# Designing a minibinder for the strand edge of an AraC family domain

The exposed edge of a β-strand poses a mixed chemical problem. Its backbone offers hydrogen bonds to a partner in the right register, while the side chains around it may be oily, aromatic or charged. The site studied here combined such a strand with an aromatic loop, on an AraC family ligand binding domain-containing protein from Pseudomonas aeruginosa.

Target sequence: MGSRDWIDLARDAETGIETLRAHFEGHAYDPHWHDSYLIGYTEIGVQQFNCRRRRHDSTAGQVFLVEPGEIHDGRAPIAGGFTYSMLYLQPDWLRRELRATFDDAPSDRDPGFHANLTEDPRLTLAIAQAFRVLHGRELRLLRQTALELVLERLRVHLGWREAKPFDPRLPLVALKARASPRAHS

Starting 67-residue minibinder: MLSESQVKQVLIEIAKELLGKDLSPEEKREEFKEIFEKHLSGTDEEFEVRVNGDTFYLNGNNVELEE

Predicted complex (target, then binder):
């Protein structure tokens, strides 16, 4: 039984959060980066990726966490491919929500992930529940509860990074263009 | 031509672009077809892409909307 590559993408208009569930075989992604935080988990198979100069093999139930600007790739090292679900979180949204949720969240630092891969079944479940609610466009109240659970569990995986300073010698337009990894081609 | 991984990346970027537009399912199909022909023509690969609940089947010459 051969499998077809597929992607299933949606955007929640209220939060701006994008949800992606996908299945790929073979070589899935060349090295690239995004201007969003990526949080997700592997459902089936093995997702191999390089990030922070380390190779990671994400298996079923494992959570992958990638910060804005981190270069990463992706491939299926074994036959049958891999299936995963993930959220794209905008940096401003995440900073705002962490400050609203946690008294100790600094206002002058950016959240960062301790590791790009972790085994935390509670975080896996929280991400999966948030994905289902966001992707299926559930009632607004269910979204808030699901996202709060994600933030509460994600907190144990967060550290705080010095915010990248604005370089006054660069035009504002060039800074925005550099922060957007999407290419038309 | 684009490699297998480049095709997948382009498809995701197209899908994300369509998320930001208020388009009917047929309008999404037309956008996919236009971009696919411009960048992805000649590939033998088959893909299923769903964007905000609308499902499209793509192959080397065609983009079909699931009814």
């Amino acid at each position: 039984m051969g499998s077809r590559d597929w992607i299933d993408l949606a955007r929640d208009a209220e939060t701006g959060i994008e949800t992606l569930r996908a299945h790929f075989e073979g070589h899935a992604y060349d090295p690239h980066w995004h201007d969003s935080y990526l949080i997700g988990y592997t459902e089936i198979g093995v997702q191999q990726f390089n990030c922070r100069r380390r190779r990671h093999d994400s298996t079923a139930g494992q959570v992958f966490l990638v910060e804005p600007g981190e270069i990463h790739d992706g491939r299926a090292p074994i036959a049958g491919g891999f299936t995963y679900s993930m959220l794209y979180l905008q940096p401003d949204w995440l900073r705002r929500e962490l400050r609203a949720t946690f008294d100790d969240a600094p206002s002058d630092r950016d959240p960062g992930f301790h590791a790009n891969l972790t085994e935390d079944p509670r975080l896996t479940l929280a991400i999966a529940q948030a994905f289902r609610v966001l992707h299926g466009r559930e009632l607004r109240l269910l979204r808030q509860t699901a996202l709060e659970l994600v933030l509460e569990r994600l907190r144990v995986h967060l550290g705080w990074r010095e915010a990248k300073p604005f370089d006054p010698r660069l035009p504002l337009v060039a800074l925005k263009a550099r922060a957007s990894p999407r290419a038309h081609s | 031509m684009l490699s297998e991984s480049q095709v997948k990346q382009v498809l995701i970027e197209i899908a994300k672009e369509l998320l930001g537009k208020d388009l009917s399912p047929e309008e999404k199909r037309e956008e996919f077809k236009e971009i696919f022909e411009k960048h992805l023509s000649g590939t033998d690969e088959e893909f299923e892409v769903r964007v905000n609940g609308d499902t499209f089947y793509l192959n080397g010459n065609n983009v079909e909307l699931e009814e």

All structures and binding effects described here were computed, so however plausible, they remain predictions without measurement.

In the starting model, the binder's first strand paired with the target's backbone from D5 to L9. Its first helix ran from the target's F24, H27, A28, Y29 and D30 across I7 and L9 to E18. Each trial was built on, and compared with, the best design so far, called the incumbent. Substitutions always refer to the binder.

## Trial 1: K8N+K16D+L19E

All three positions lay on the first helix. K8 formed a salt bridge with target D5, rested against F24 and A28, and hydrogen-bonded to the backbone of E25 and H27. K16 paired with target E18 and touched L9, while L19 covered target L9, A10, R11 and E18.

The combination was expected to reduce affinity sharply, and no reliable complex emerged. Two new carboxylates near target E18 plausibly introduced repulsion.

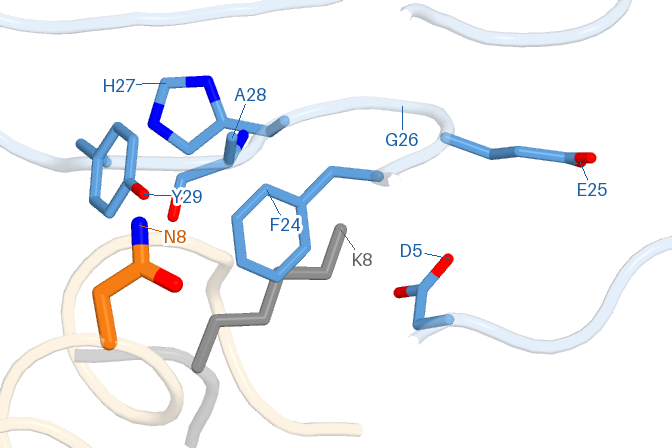
K8N on the earlier pose near target D5, F24 and A28, with the old side chain gray, the new one orange and target residues blue. In every panel, a dashed line is a polar contact in that particular model; the text goes by what most predictions agree on, which may be fewer bonds.

## Trial 2: Q9F+E46A+V49H

Binder Q9 lay against target Y29 and hydrogen-bonded to the backbone of D30. E46 grazed target R4 and D5, and V49 met target I7.

This variant was expected to be a much weaker binder, and its placement was uncertain. Phenylalanine cannot supply glutamine's side-chain hydrogen bond, and histidine may have been too polar beside target I7.

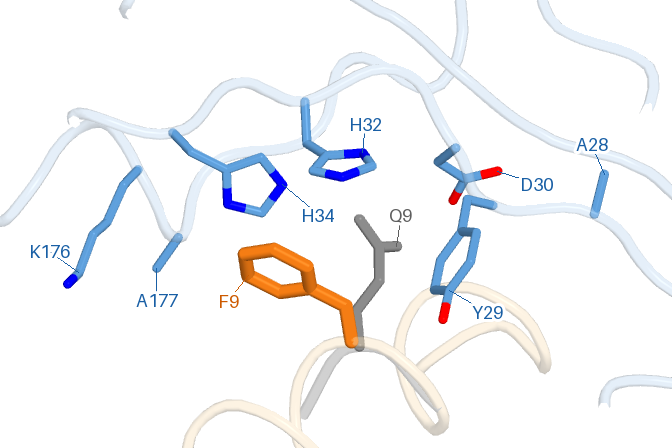
Q9F beside target Y29, D30 and H32.

## Trial 3: E4N+A15L+R50Y

Binder E4 sat near the like charge of target D5, and A15 brushed target I7 and L9. R50 paired through its backbone with those same two residues and leaned on target D8.

Together the substitutions were computed to be strongly unfavorable. Without a dependable pose, the cause was unclear, although leucine may have crowded the helix or tyrosine may have suited acidic D8 less than arginine did.

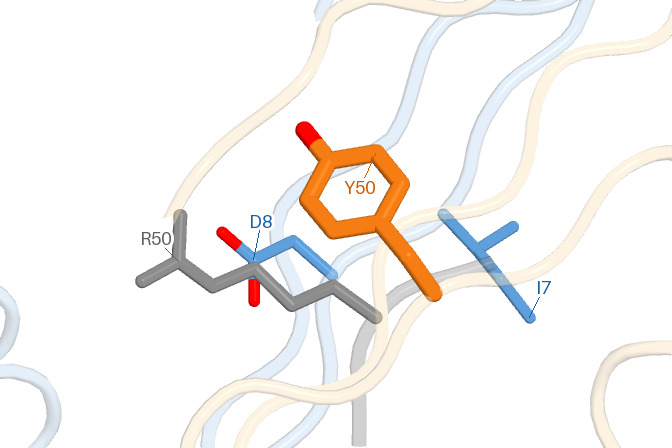
R50Y on the earlier pose, with target I7 and D8.

## Trial 4: S5A+L19A+N62K

Binder S5 touched target H27 and Y29 and hydrogen-bonded to D30. L19 covered the target's L9 to R11 stretch and E18, whereas N62 had no lasting target contact.

A large loss of affinity was expected, and the binder could not be placed with confidence. The alanines trimmed interface side chains, but the effect of N62K could not be separated from theirs.

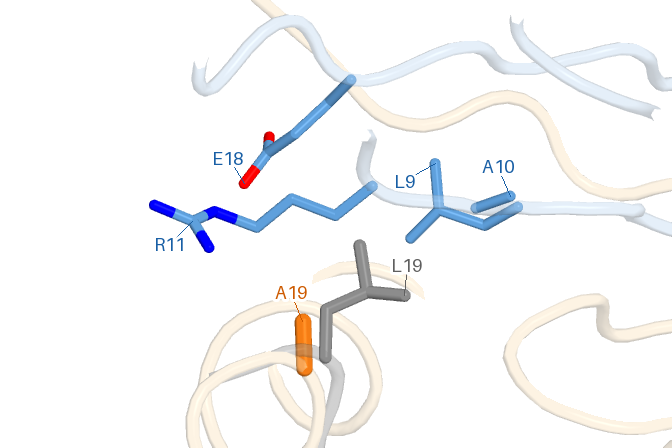
L19A on the earlier pose, facing target L9, A10, R11 and E18.

## Trial 5: L19Y+Y57I

Here L19, lying over target L9, A10, R11 and E18, changed along with Y57, a second-strand residue that only skimmed target R4.

The pair was computed to be highly unfavorable. Yet Y19 and I57 kept the same neighbors, and binder A15 settled against target L9. The contacts did not explain the loss.

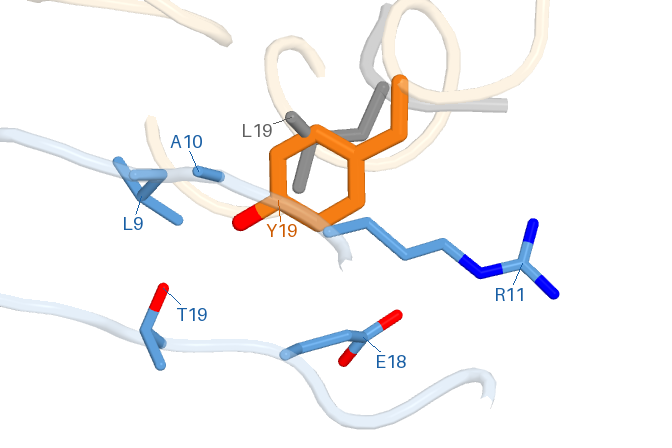
L19Y among target L9, A10, R11 and E18.

## Trial 6: E4K+S5A

These substitutions replaced the acid near target D5 and the serine that bonded to target D30.

Affinity was expected to stay about the same, so the starting design remained the incumbent. K4 found no stable partner, while A5 still touched target H27 and Y29 without the hydrogen bond. The serine hydroxyl therefore seemed dispensable, unless removing the nearby repulsion had offset its loss.

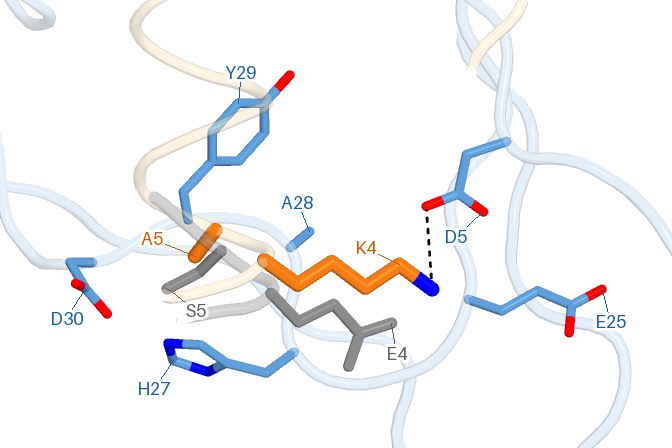
E4K and S5A near target D5, H27, Y29 and D30.

## Trial 7: K8I+I35L

Binder K8 combined a salt bridge to target D5 and hydrogen bonds to the E25 and H27 backbone with packing against F24 and A28. I35, in the second helix, had no consistent target contact.

The variant was expected to be a stronger binder and became the incumbent, carrying both substitutions forward. I8 gave up the polar bonds but met target F24, A28 and now Y29, while binder V49 loosened from target I7. A branched hydrocarbon probably suited this aromatic patch better than a charge that is costly to strip of water. L35 stayed off the interface, though an effect through the fold could not be excluded.

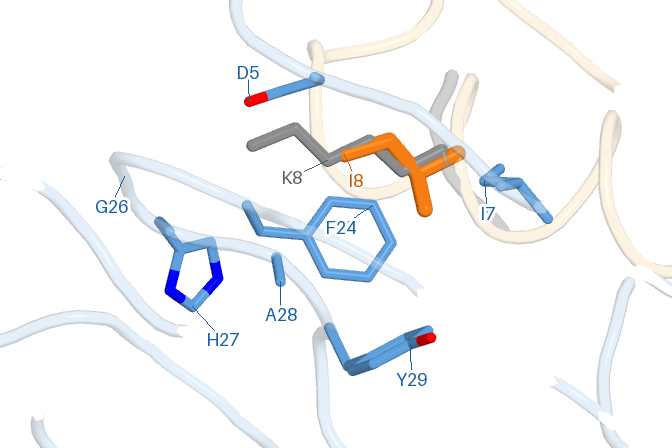
K8I beside target F24, A28 and Y29.

## Trial 8: Q9A+L11E+L19I

In the new incumbent, Q9 still engaged target Y29 and D30, L11 lightly touched target I7, and L19 reached from target L9 to E18.

These changes were expected to reduce affinity greatly. The binder shifted: A9 met target A177 instead, E11 held no contact, and I19 lost target E18. Binder F47 and V49 gained hydrophobic contacts, apparently too little to compensate. Losing the glutamine anchor and placing an acid near target I7 were both plausible causes.

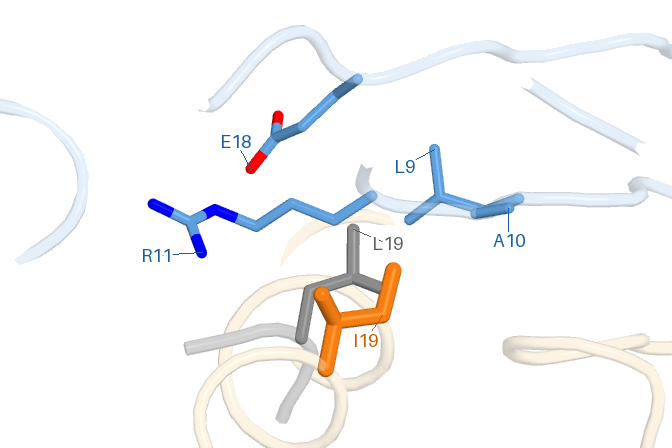
L19I with target L9, A10, R11 and E18.

## Trial 9: Q9S+G20D+N52D

Besides Q9, the link to target Y29 and D30, this trial altered G20, which grazed target R11, and N52. That loop residue paired with the backbone of target L9 and hydrogen-bonded to the backbone of R11.

A far weaker binder was expected, with no trustworthy pose. Serine may have been too short to replace glutamine, and aspartate lacks the hydrogen-bond donor of asparagine's side chain.

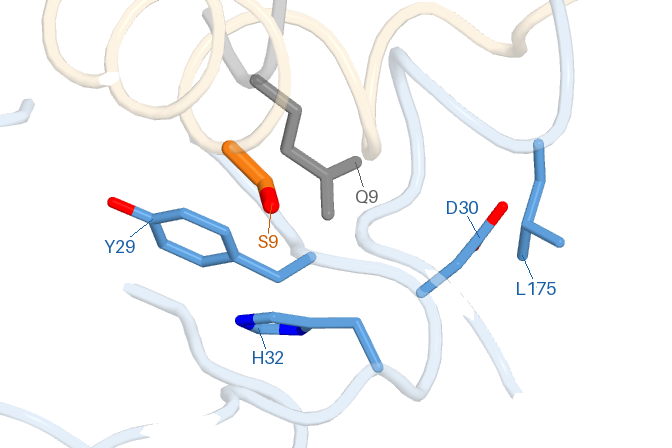
Q9S near target Y29, D30 and H32.

## Trial 10: L19P+E48R+N52Q

Binder L19 sat at the helix end over target L9 to R11. E48 paired with the backbone of target D5 and I7 and rested on W6, while N52 bonded to the L9 and R11 backbone.

The set was computed to be very unfavorable and yielded no well-defined complex. Proline could have distorted the helix, and the longer glutamine could have misplaced the amide at position 52.

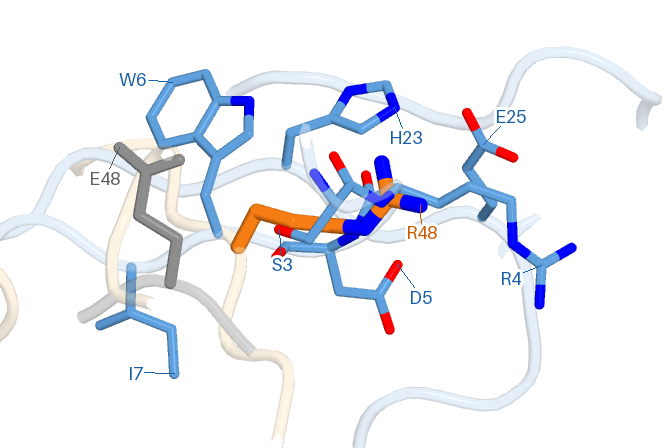
E48R on the earlier pose, near target R4, D5, W6 and I7.

## Trial 11: L19V+F47M+N52D

Binder F47 began the pairing strand and lay against target D5. L19 and N52 both met target L9 and R11 at the other end of the site.

Affinity was expected to fall steeply, and the binding mode was unresolved. N52D had also appeared in trial 9, which cast suspicion on it without isolating it.

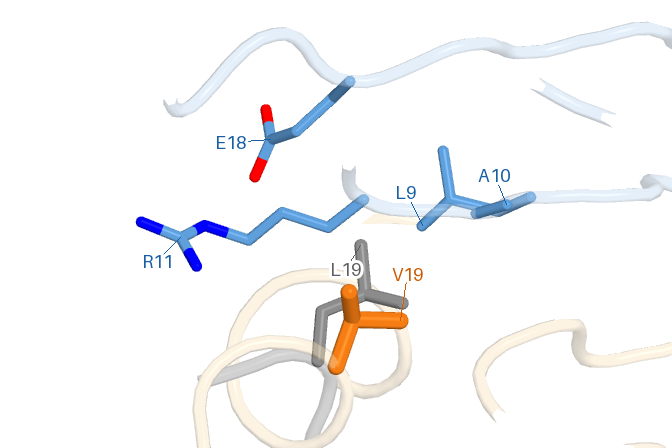
L19V facing target L9, A10, R11 and E18.

## Trial 12: F47M+V49A+N52V

These substitutions ran along the pairing strand and the loop after it. F47 touched target D5, V49 brushed target I7, and N52 held the backbone of target L9 and R11.

The result was expected to be a much weaker binder. In a shifted pose, M47 only grazed target M1, A49 and V52 lost contact, and binder E48 no longer paired with target D5. Despite new helix contacts, including binder S3 bonding to target D30, the strand seemed to have loosened at both ends.

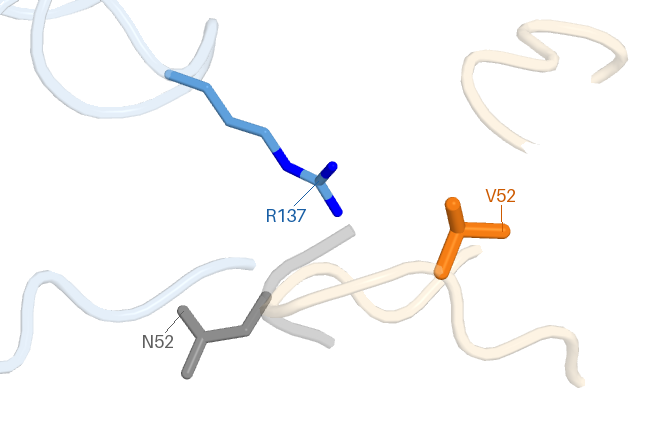
N52V near target R137, with the old binder laid onto the new pose.

## Trial 13: S5A+L19A+E48V

Binder S5 contacted target H27, Y29 and D30, and L19 covered target L9 to R11 and E18. E48 lay against target W6 within the paired strand.

The combination was expected to enhance affinity, and all three substitutions joined the incumbent. A5 kept target H27 and Y29, A19 only skimmed its old patch, and V48 preserved both the pairing and the W6 contact. Binder K16 now packed against target E18, and V49 regained I7.

Valine favors strands and alanine favors helices, which may have helped. Both alanines had also appeared in trial 4, so their effect evidently depended on the background or the accompanying substitution.

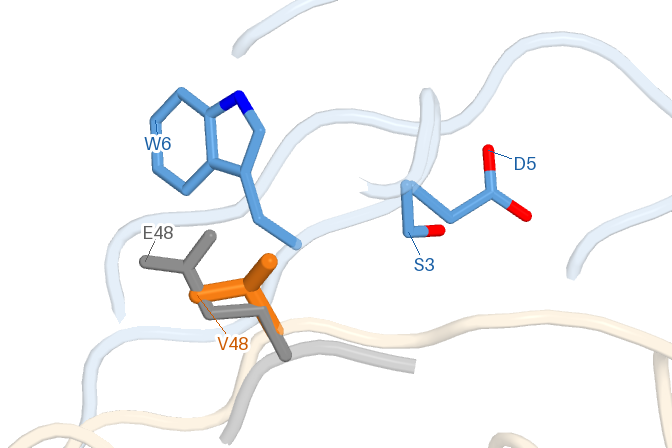
E48V beside target S3, D5 and W6.

## Trial 14: E4K+A15M+V48P

Binder E4 remained near target D5, A15 rested on target L9, and V48 paired with target D5 and I7.

This set was computed to be unfavorable. K4 formed a salt bridge with target D5 and reached the aromatic loop, and M15 extended to target A10 and R11. However, the binder moved, pulling its I8 off target F24 and A28 and its I12 off I7. P48 lost the bond to target D5, as might follow from proline having no backbone NH. These losses probably outweighed the gains.

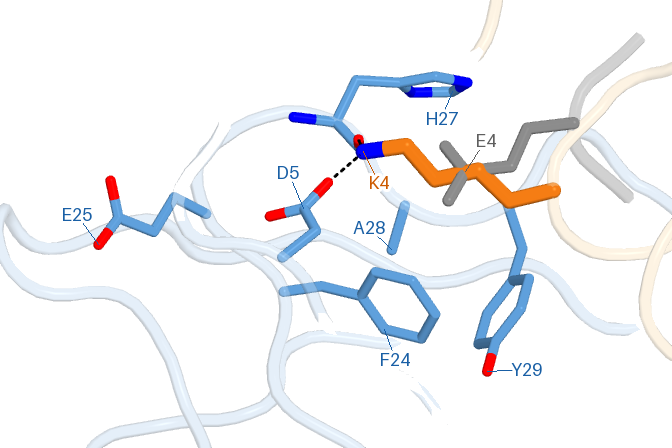
E4K near target D5, F24, A28 and Y29, with the old binder laid onto the new pose.

## Trial 15: K16D+F47N

Binder K16 lay against target L9, E18 and Y88 and formed a salt bridge with E18. F47 rested on target D5.

A large drop in affinity was expected, and no credible pose remained. As in trial 1, aspartate probably opposed target E18, though losing the bulk of F47 may also have mattered.

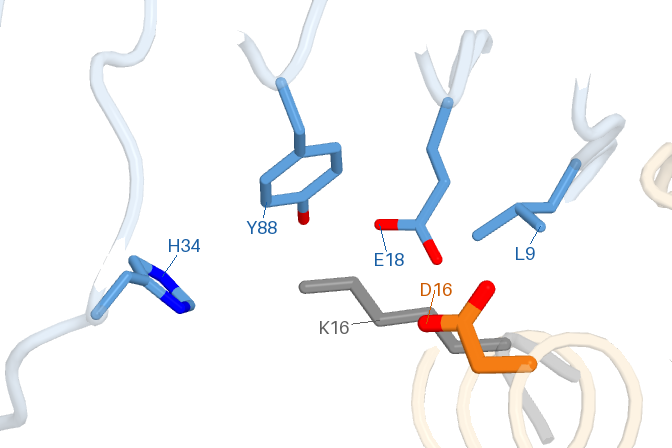
K16D on the earlier pose, near target L9, E18 and Y88.

## Trial 16: E4K+V48E

This trial reversed the charge near target D5 and returned position 48, beside target W6, to glutamate.

The pair was computed to be roughly neutral and was not retained. K4 bridged to target D5 and bonded to the E25 backbone, while E48 kept the pairing and the W6 contact. Either both changes mattered little or they canceled, so valine could not be given sole credit for trial 13.

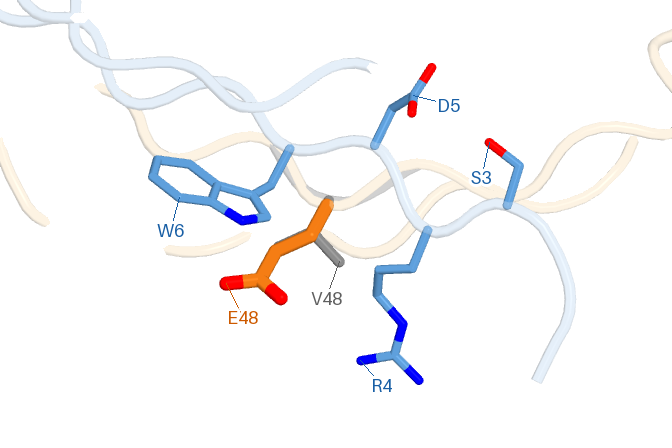
V48E alongside target R4, D5 and W6.

## Trial 17: V10Y+H39W

Neither binder V10, on the first helix, nor H39, on the second, had a persistent target contact.

Little change in affinity was expected, and the incumbent stood. Y10 reached target A183, W39 stayed clear of the target, and binder K16 lost its salt bridge with E18. Added peripheral bulk seemed to bring no net benefit.

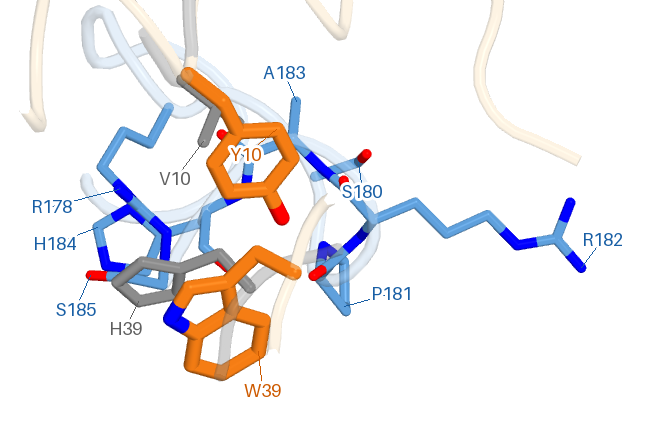
V10Y and H39W, with target residues R178 and S180 to S185.

## Trial 18: A15G+F47Y+R50Y

Binder A15 touched target L9 and F47 touched target D5. R50 paired with target I7 and L9 while lying against D8.

The variant was expected to be a far weaker binder and could not be positioned reliably. Glycine may have destabilized the helix, and R50Y, shared with trial 3, was again a suspect.

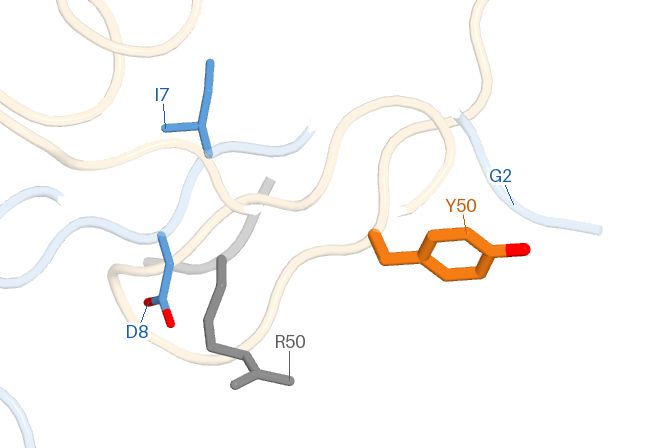
R50Y on the earlier pose, beside target I7 and D8.

## The final design

The best design overall came from trial 13 and carried S5A+K8I+L19A+I35L+E48V. It was expected to be a much stronger binder than the start, and its interface was modelled with confidence.

Final sequence: MLSEAQVIQVLIEIAKELAGKDLSPEEKREEFKELFEKHLSGTDEEFVVRVNGDTFYLNGNNVELEE

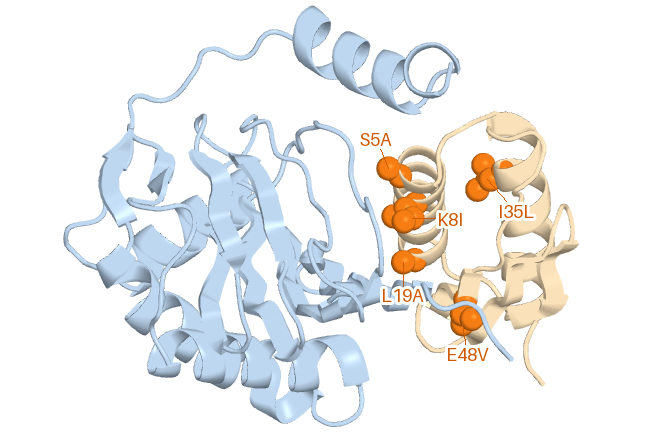
The final complex, with the target pale blue, the binder pale orange and side chains that differ from the start as orange spheres.

## What this target wants from a binder

The predictions favored an intact strand pairing, with binder positions 48, 50 and 52 bonded to the target's backbone from D5 to R11. Position 48 accepted valine or glutamate against target W6. F47, V49, R50 and N52 appeared worth keeping, although they were only ever changed alongside other residues.

On the helix, the predictions favored a branched hydrophobic residue at position 8 against target F24, A28 and Y29, with L11, I12 and a small A15 covering target I7 and L9. The polar contacts to preserve were glutamine at position 9, for the target's D30 backbone, and lysine at 16, beside target E18. Alanine sufficed at positions 5 and 19 in the final background.

The predictions argued against acids facing target E18, proline in the pairing strand and loss of the asparagine at 52. Extra salt bridges and peripheral contacts brought no computed gain in the combinations tried, so a secure strand register and close hydrophobic packing appeared to matter more.